A minibinder against an RNA polymerase sigma-70 region 4 domain-containing protein

The binder covered a mostly helical surface of its target, an RNA polymerase sigma-70 region 4 domain-containing protein from Prevotellaceae. Two stretches of the target chain formed this surface, which mixed nonpolar side chains with polar and charged ones.

Target sequence: MDALSQELQDFLIRLGKEPHCVSEKVEHYIKHIMHLIYADDEAVLQQYYGLFGNDVKPLEDIAKEHGVSPETMRKIIEANVRRMAVSPEWQMVKQLIKE

Starting 84-residue minibinder: SPEREVADTPEYLRLQAEFLRKMRAAAKEEPARRRRLFAEAFREFIEKLKAEGIESAALDDLLREFEKKVERKEAEDRRRAAAA

In silico complex, binder last:
């Protein structure tokens, strides 16, 4: 996984564990961006990272629910992480958080 | 949804590529000028999205918040320079 994707993944993992690591306003921006960019995969990403009140769901369970192998589901998740990582919307939020 | 379909279009992807080029160029500048250039790139991206029919109150608010932060940082820099 490339550096931009790894940075975003680390942030999403932290957000799932510590929802208060960002303000409510920033959380709203992130949720909106995920809705815009992930579309049909939005729920998958929110379950995988345990975001916005979702419990973390194991990759294997998500894959079974969608009728694909765990390897295929991992590739789907990584592709969506990359898509958001390079998005101007996320880059704007990232710069806002950094100060 | 309409926003999702536009986000996959060649035009959206072109706007994304333009933005990323501007961000990479701006990242080479001094911190104070860098923030200003980021704000300009973000504003241009949002304005071009609107021209394609993509409007979002959340994105407009995000841009305003970032622009406020840039103005605040520039005011702090002016005060610091005046005190030196």
């Amino acid at each position: 996984m490339d550096a931009l994707s790894q940075e975003l993944q680390d942030f999403l993992i932290r957000l799932g564990k510590e929802p208060h690591c960002v303000s409510e306003k920033v959380e709203h921006y992130i949720k909106h961006i995920m809705h815009l960019i992930y579309a049909d995969d939005e729920a998958v990403l929110q379950q995988y990272y345990g975001l916005f009140g979702n419990d973390v769901k194991p990759l294997e369970d998500i894959a079974k629910e969608h009728g694909v192998s765990p390897e295929t589901m991992r590739k789907i998740i990584e592709a969506n992480v990359r898509r958001m990582a390079v998005s101007p919307e996320w880059q704007m939020v990232k710069q806002l958080i950094k100060e | 949804s309409p926003e999702r379909e536009v986000a996959d279009t060649p035009e959206y992807l072109r706007l994304q590529a333009e933005f990323l080029r501007k961000m990479r160029a701006a990242a080479k500048e001094e911190p104070a000028r860098r923030r200003r250039l980021f704000a300009e790139a973000f504003r241009e991206f949002i304005e071009k999205l609107k021209a394609e029919g993509i409007e979002s109150a959340a994105l407009d608010d995000l841009l305003r918040e970032f622009e406020k932060k840039v103005e605040r940082k520039e005011a702090e820099d002016r005060r610091r320079a005046a005190a030196a």

All structures and binding outcomes described here were predicted, and none was measured. Each variant was built on, and compared with, the best design so far. Residues belong to the binder unless assigned to the target.

The first variant, E65->G, replaced a glutamate in helix 4 that lay against target L96 and formed a salt bridge with target K25. Once it was introduced, the design became a weaker binder in the prediction, and the mutation was dropped. Glycine only grazed target L96. Lost packing, lost charge pairing and a more flexible helix may all have contributed.

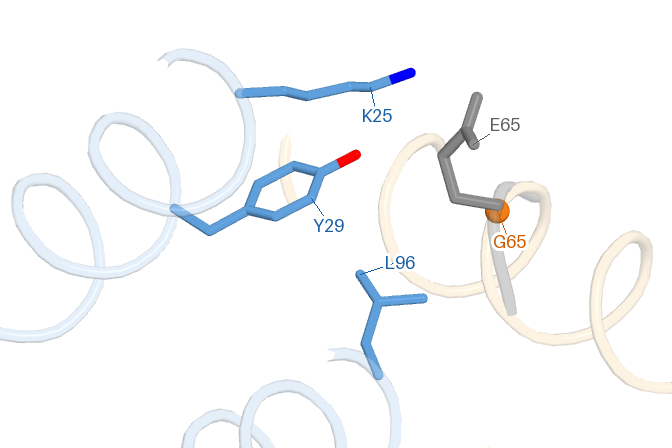
E65->G beside target K25, Y29 and L96, with the old side chain gray, the new one orange and target residues blue. Throughout, dashed lines are the polar contacts of just the one model drawn; the text counts only contacts that most of the models share.

F19->Y added a hydroxyl to a helix 2 ring resting on target P88 and Q91. When it was modeled, the stability of the complex was essentially unaffected, and F19 stayed. Tyrosine kept only the contact with target P88, while F42 reached target E89, perhaps offsetting the loss.

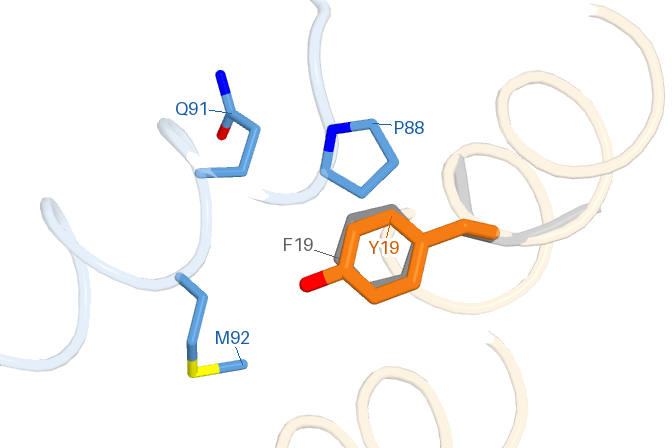
F19->Y with target P88, Q91 and M92.

L62->H changed a helix 4 leucine seated among target Y29, M92 and V93. Carrying it, the binder formed a far weaker predicted interaction than the starting design. The variant could not be placed reliably on the target, plausibly because a polar imidazole is costly to bury among nonpolar side chains.

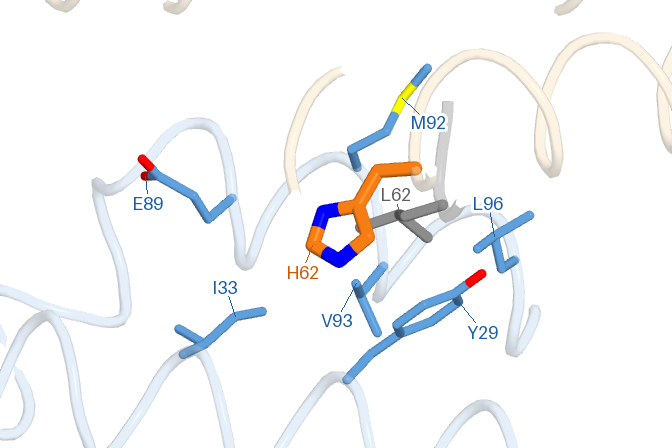
L62->H with target Y29, M92 and V93.

Next came Q16->W, at a helix 2 glutamine that met target V86 and P88. It appeared to impair predicted binding severely and was discarded. No dependable bound arrangement emerged, so the cause was uncertain, but the bulky indole may not have fitted.

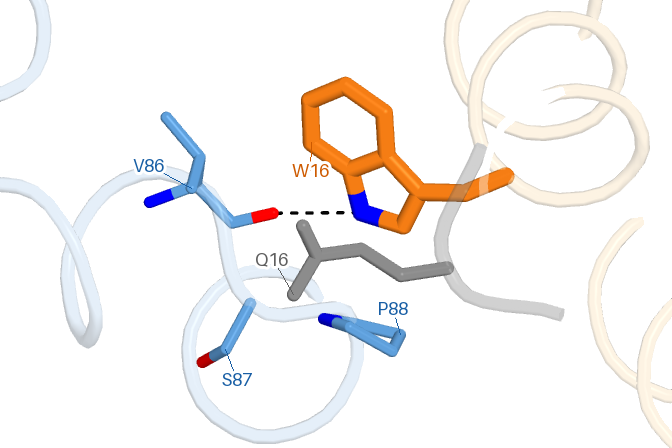
Q16->W with target V86, S87 and P88.

L62->I + E65->Q altered both the leucine facing target Y29, M92 and V93 and the glutamate facing target K25 and L96. Once these were introduced, predicted binding became neither tighter nor weaker, and neither was kept. Both new residues retained those neighbors, though the salt bridge disappeared. Set beside the glycine result, this suggested that packing or helix stability mattered more than charge at position 65.

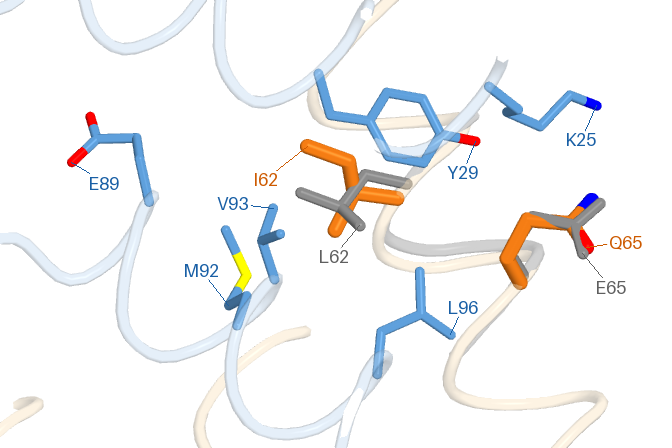
L62->I + E65->Q with target K25, Y29, M92, V93 and L96.

A7->T + F66->Y changed a helix 1 alanine with no persistent target contact and a helix 4 ring lying on target Q95 and L96. When the pair was modeled, the complex was stabilized, and this became the best design so far. T7 hydrogen-bonded to target R83, while Y66 kept the ring's contacts. The new bond was a plausible cause, but this variant did not separate the mutations.

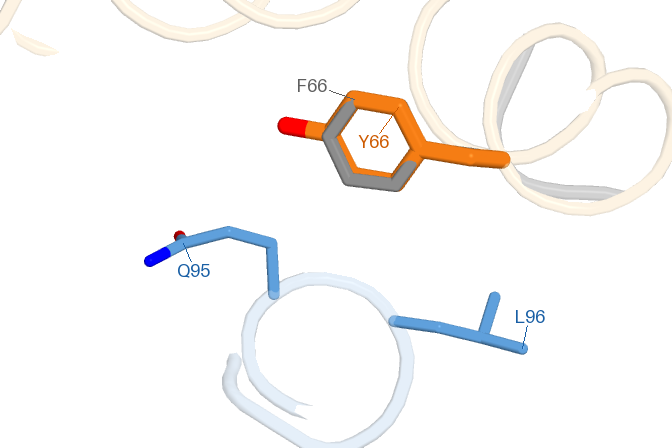
F66->Y with target Q95 and L96.

R4->F + L62->I revisited the leucine on target Y29, M92 and V93, and replaced a helix 1 arginine that touched target A39, paired with target D41 and lay near the like charge of target R83. Carrying both, the binder formed a weaker predicted interaction than the best design so far. Both positions kept their packing, but the salt bridge vanished and L59 left target H32. Since isoleucine had been tolerated in another pairing, F4 was the likelier cause.

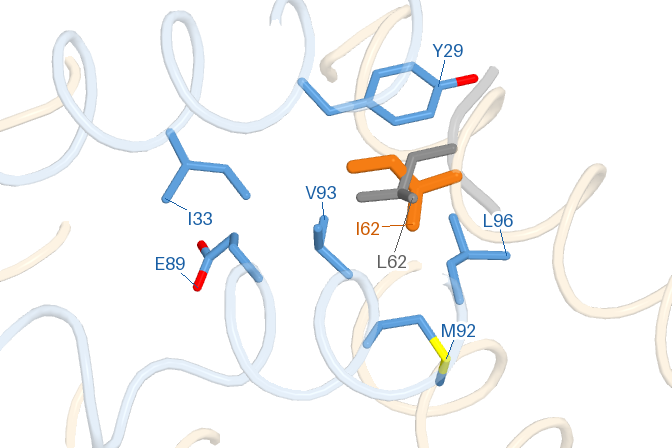
L62->I with target Y29, M92 and V93.

The following variant, T7->R, replaced the threonine bonded to target R83. It appeared to enhance binding in the model and was carried forward. Arginine lay against target I37 and formed a salt bridge with target E89, which lost its hydrogen bond to Y12. Q16 also gained a bond to the backbone of target V86. The long, positive side chain probably helped by reaching an acidic partner that threonine could not.

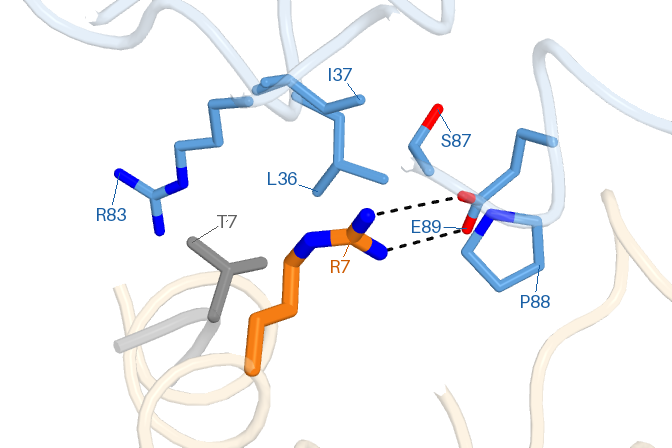
T7->R with target I37, R83 and E89.

F38->K + K73->H changed a helix 3 ring on target Q95 and a helix 4 lysine that brushed target E99. Once these were introduced, the binder was predicted to be neither tighter nor weaker, and both were set aside. K38 added a hydrogen bond to target Q95 but approached the positive target K98, effects that may have cancelled. H73 remained peripheral.

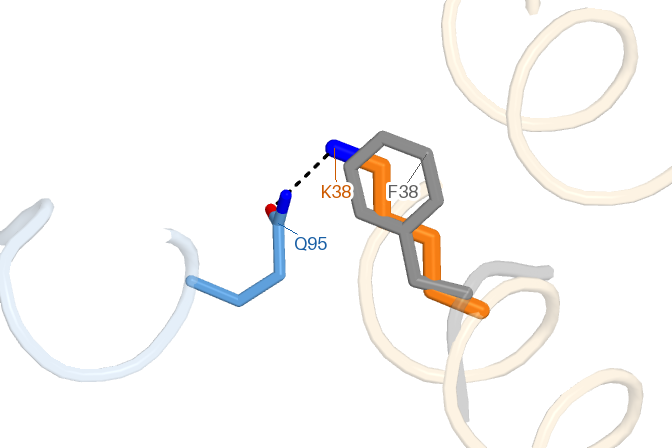
F38->K with target Q95.

R7->S + F38->M replaced the arginine at target I37 and E89 and the ring at target Q95. When they were modeled, the complex was destabilized, so R7 and F38 stayed. Methionine preserved the packing, whereas serine bonded to target R83, as threonine had. Losing the arginine's contacts was the most likely explanation, although neither mutation was tried alone.

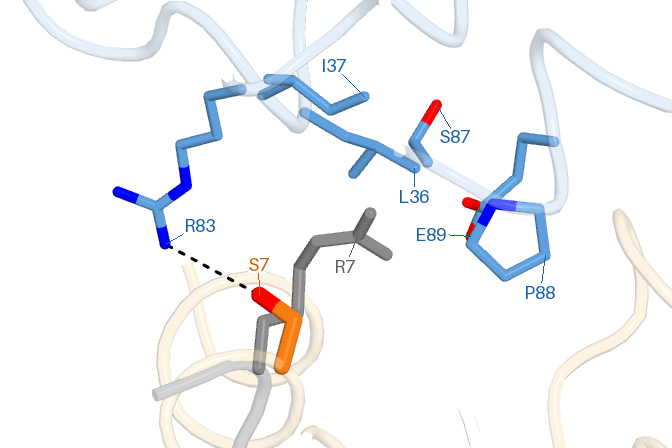
R7->S with target I37, R83 and E89.

L62->G removed the side chain that now met target Y29, E89, M92 and V93. Carrying it, the binder was expected to hold the target more weakly than the best design so far. Glycine made only glancing contacts with target Y29, M92 and L96, presumably leaving the nonpolar patch poorly filled and loosening the helix.

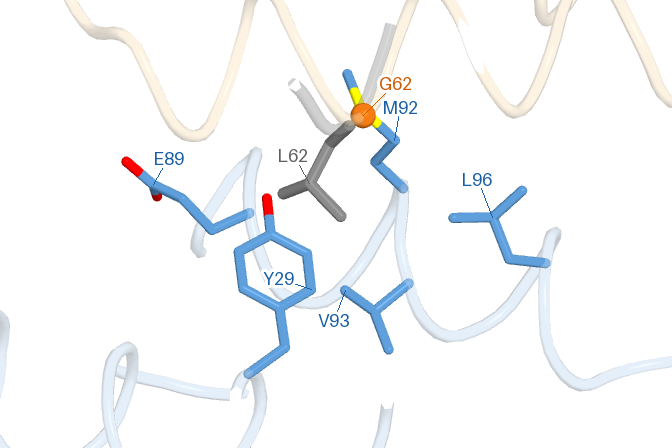
L62->G with target Y29, E89, M92 and V93.

The neighboring mutation L63->M concerned a leucine that scarcely reached target M92. It appeared to leave predicted binding unaffected and was not retained. Methionine made fuller contact with target M92, but Q16 lost its bond to the target backbone, possibly an even exchange.

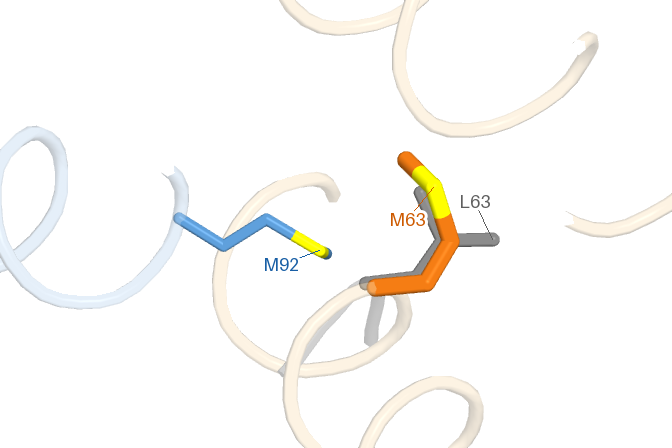
L63->M with target M92.

E3->A shortened a glutamate in the N-terminal loop that rested on target L36. Once it was introduced, the modeled binder became neither tighter nor weaker, and E3 stayed. Alanine hardly touched target L36, suggesting that this contact contributed little.

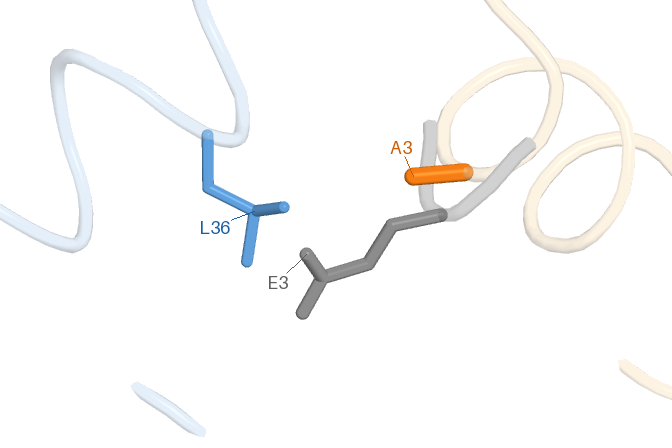
E3->A with target L36.

R4->A trimmed an arginine whose only steady partner at this stage was target A39. When it was modeled, the complex was about as stable as before, and R4 remained. Alanine settled against target I37 and Y38, its backbone bonded to target R83, and D8 bonded to target Y38. These contacts may have compensated for the missing side chain.

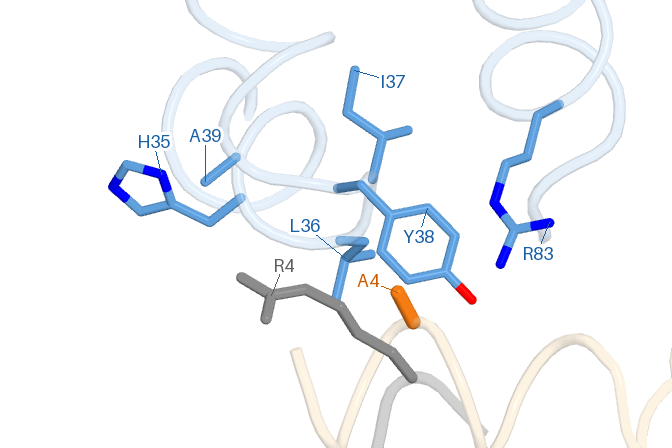
R4->A with target I37, Y38, A39 and R83.

E3->P returned to the loop glutamate lying on target L36. Carrying it, the binder formed a stronger predicted interaction than the best design so far, and took its place. Proline itself made no lasting contact, but S1 now hydrogen-bonded to target H32 and E89, and R4 shifted from target A39 to target Y38. Because alanine had also removed the charge, without benefit, proline probably acted by restricting the backbone and positioning the N-terminus.

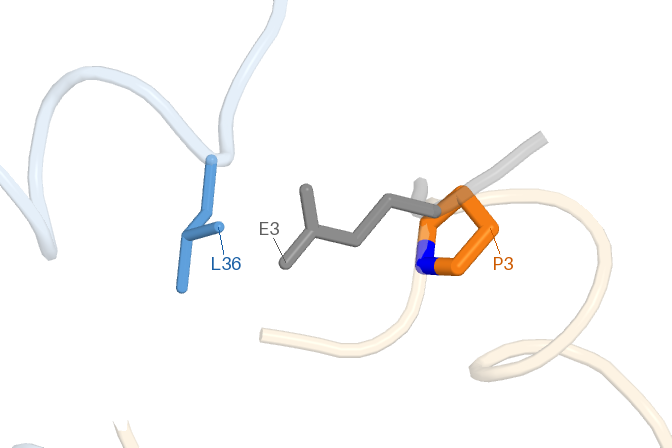
E3->P with target L36.

Next, F42->L + F45->L replaced two helix 3 rings that both touched target P88, with F42 also meeting target M92. The pair appeared to leave computed binding unaffected and was not adopted. L42 still met target M92 and L45 target P88, so smaller nonpolar side chains seemed adequate. However, S1 lost its hydrogen bonds while R4 gained polar contacts with target Y38, D41 and N80, which complicated that reading.

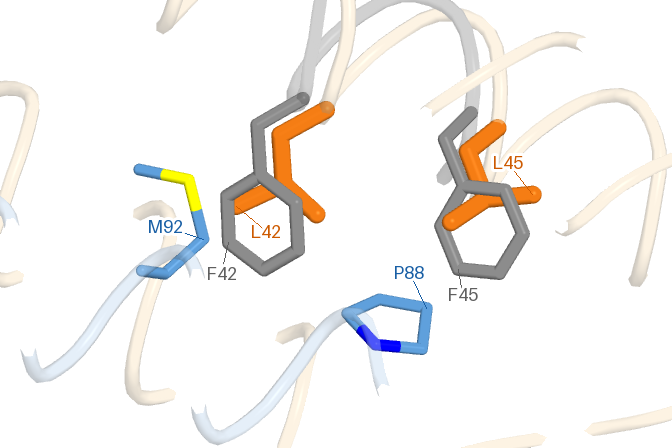
F42->L + F45->L with target P88 and M92.

Y66->F removed the hydroxyl from the ring lying on target M92, Q95 and L96. Once it was introduced, predicted binding became neither tighter nor weaker, and Y66 stayed. Phenylalanine covered the same residues. The hydroxyl thus seemed dispensable, which pointed to A7->T as the source of the earlier paired gain, although the background had since changed.

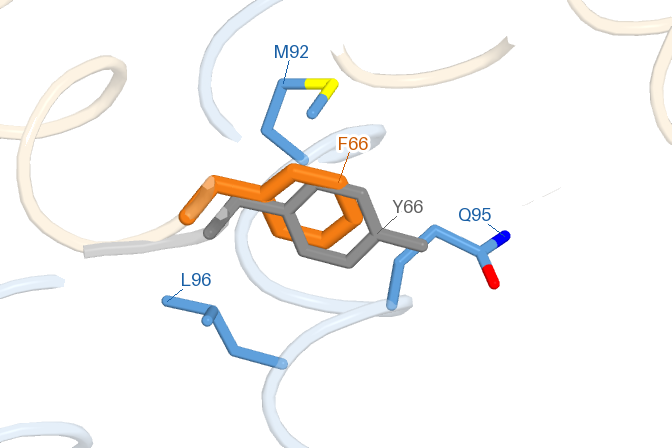
Y66->F with target M92, Q95 and L96.

The best design overall carried E3->P + A7->R + F66->Y relative to the start. It was predicted to bind far better than the starting design, with a confidently modeled interface.

Final sequence: SPPREVRDTPEYLRLQAEFLRKMRAAAKEEPARRRRLFAEAFREFIEKLKAEGIESAALDDLLREYEKKVERKEAEDRRRAAAA

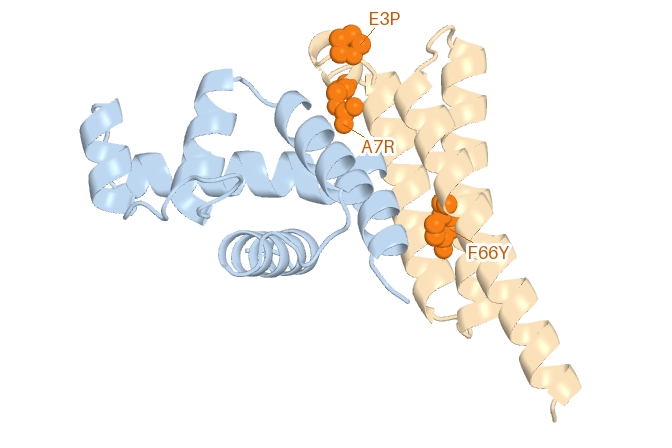
The final complex, with the target pale blue, the binder pale orange and side chains that differ from the start as orange spheres.

Taken together, the predictions favored a nonpolar center bordered by polar contacts. Position 62 needed a branched aliphatic side chain, leucine or apparently isoleucine, against target Y29, M92 and V93. Around it, aromatic rings at 19 and 66 and phenylalanine or leucine at 42 and 45 covered the target from P88 to L96. Position 65 suited a side chain long enough to reach target K25 and L96, and position 16 suited glutamine far better than tryptophan. Near the binder's N-terminus, the models preferred arginine at 7, paired with target E89, and proline at 3. They disfavored glycine at 62 or 65, probably phenylalanine at 4 and, above all, histidine at 62 and tryptophan at 16.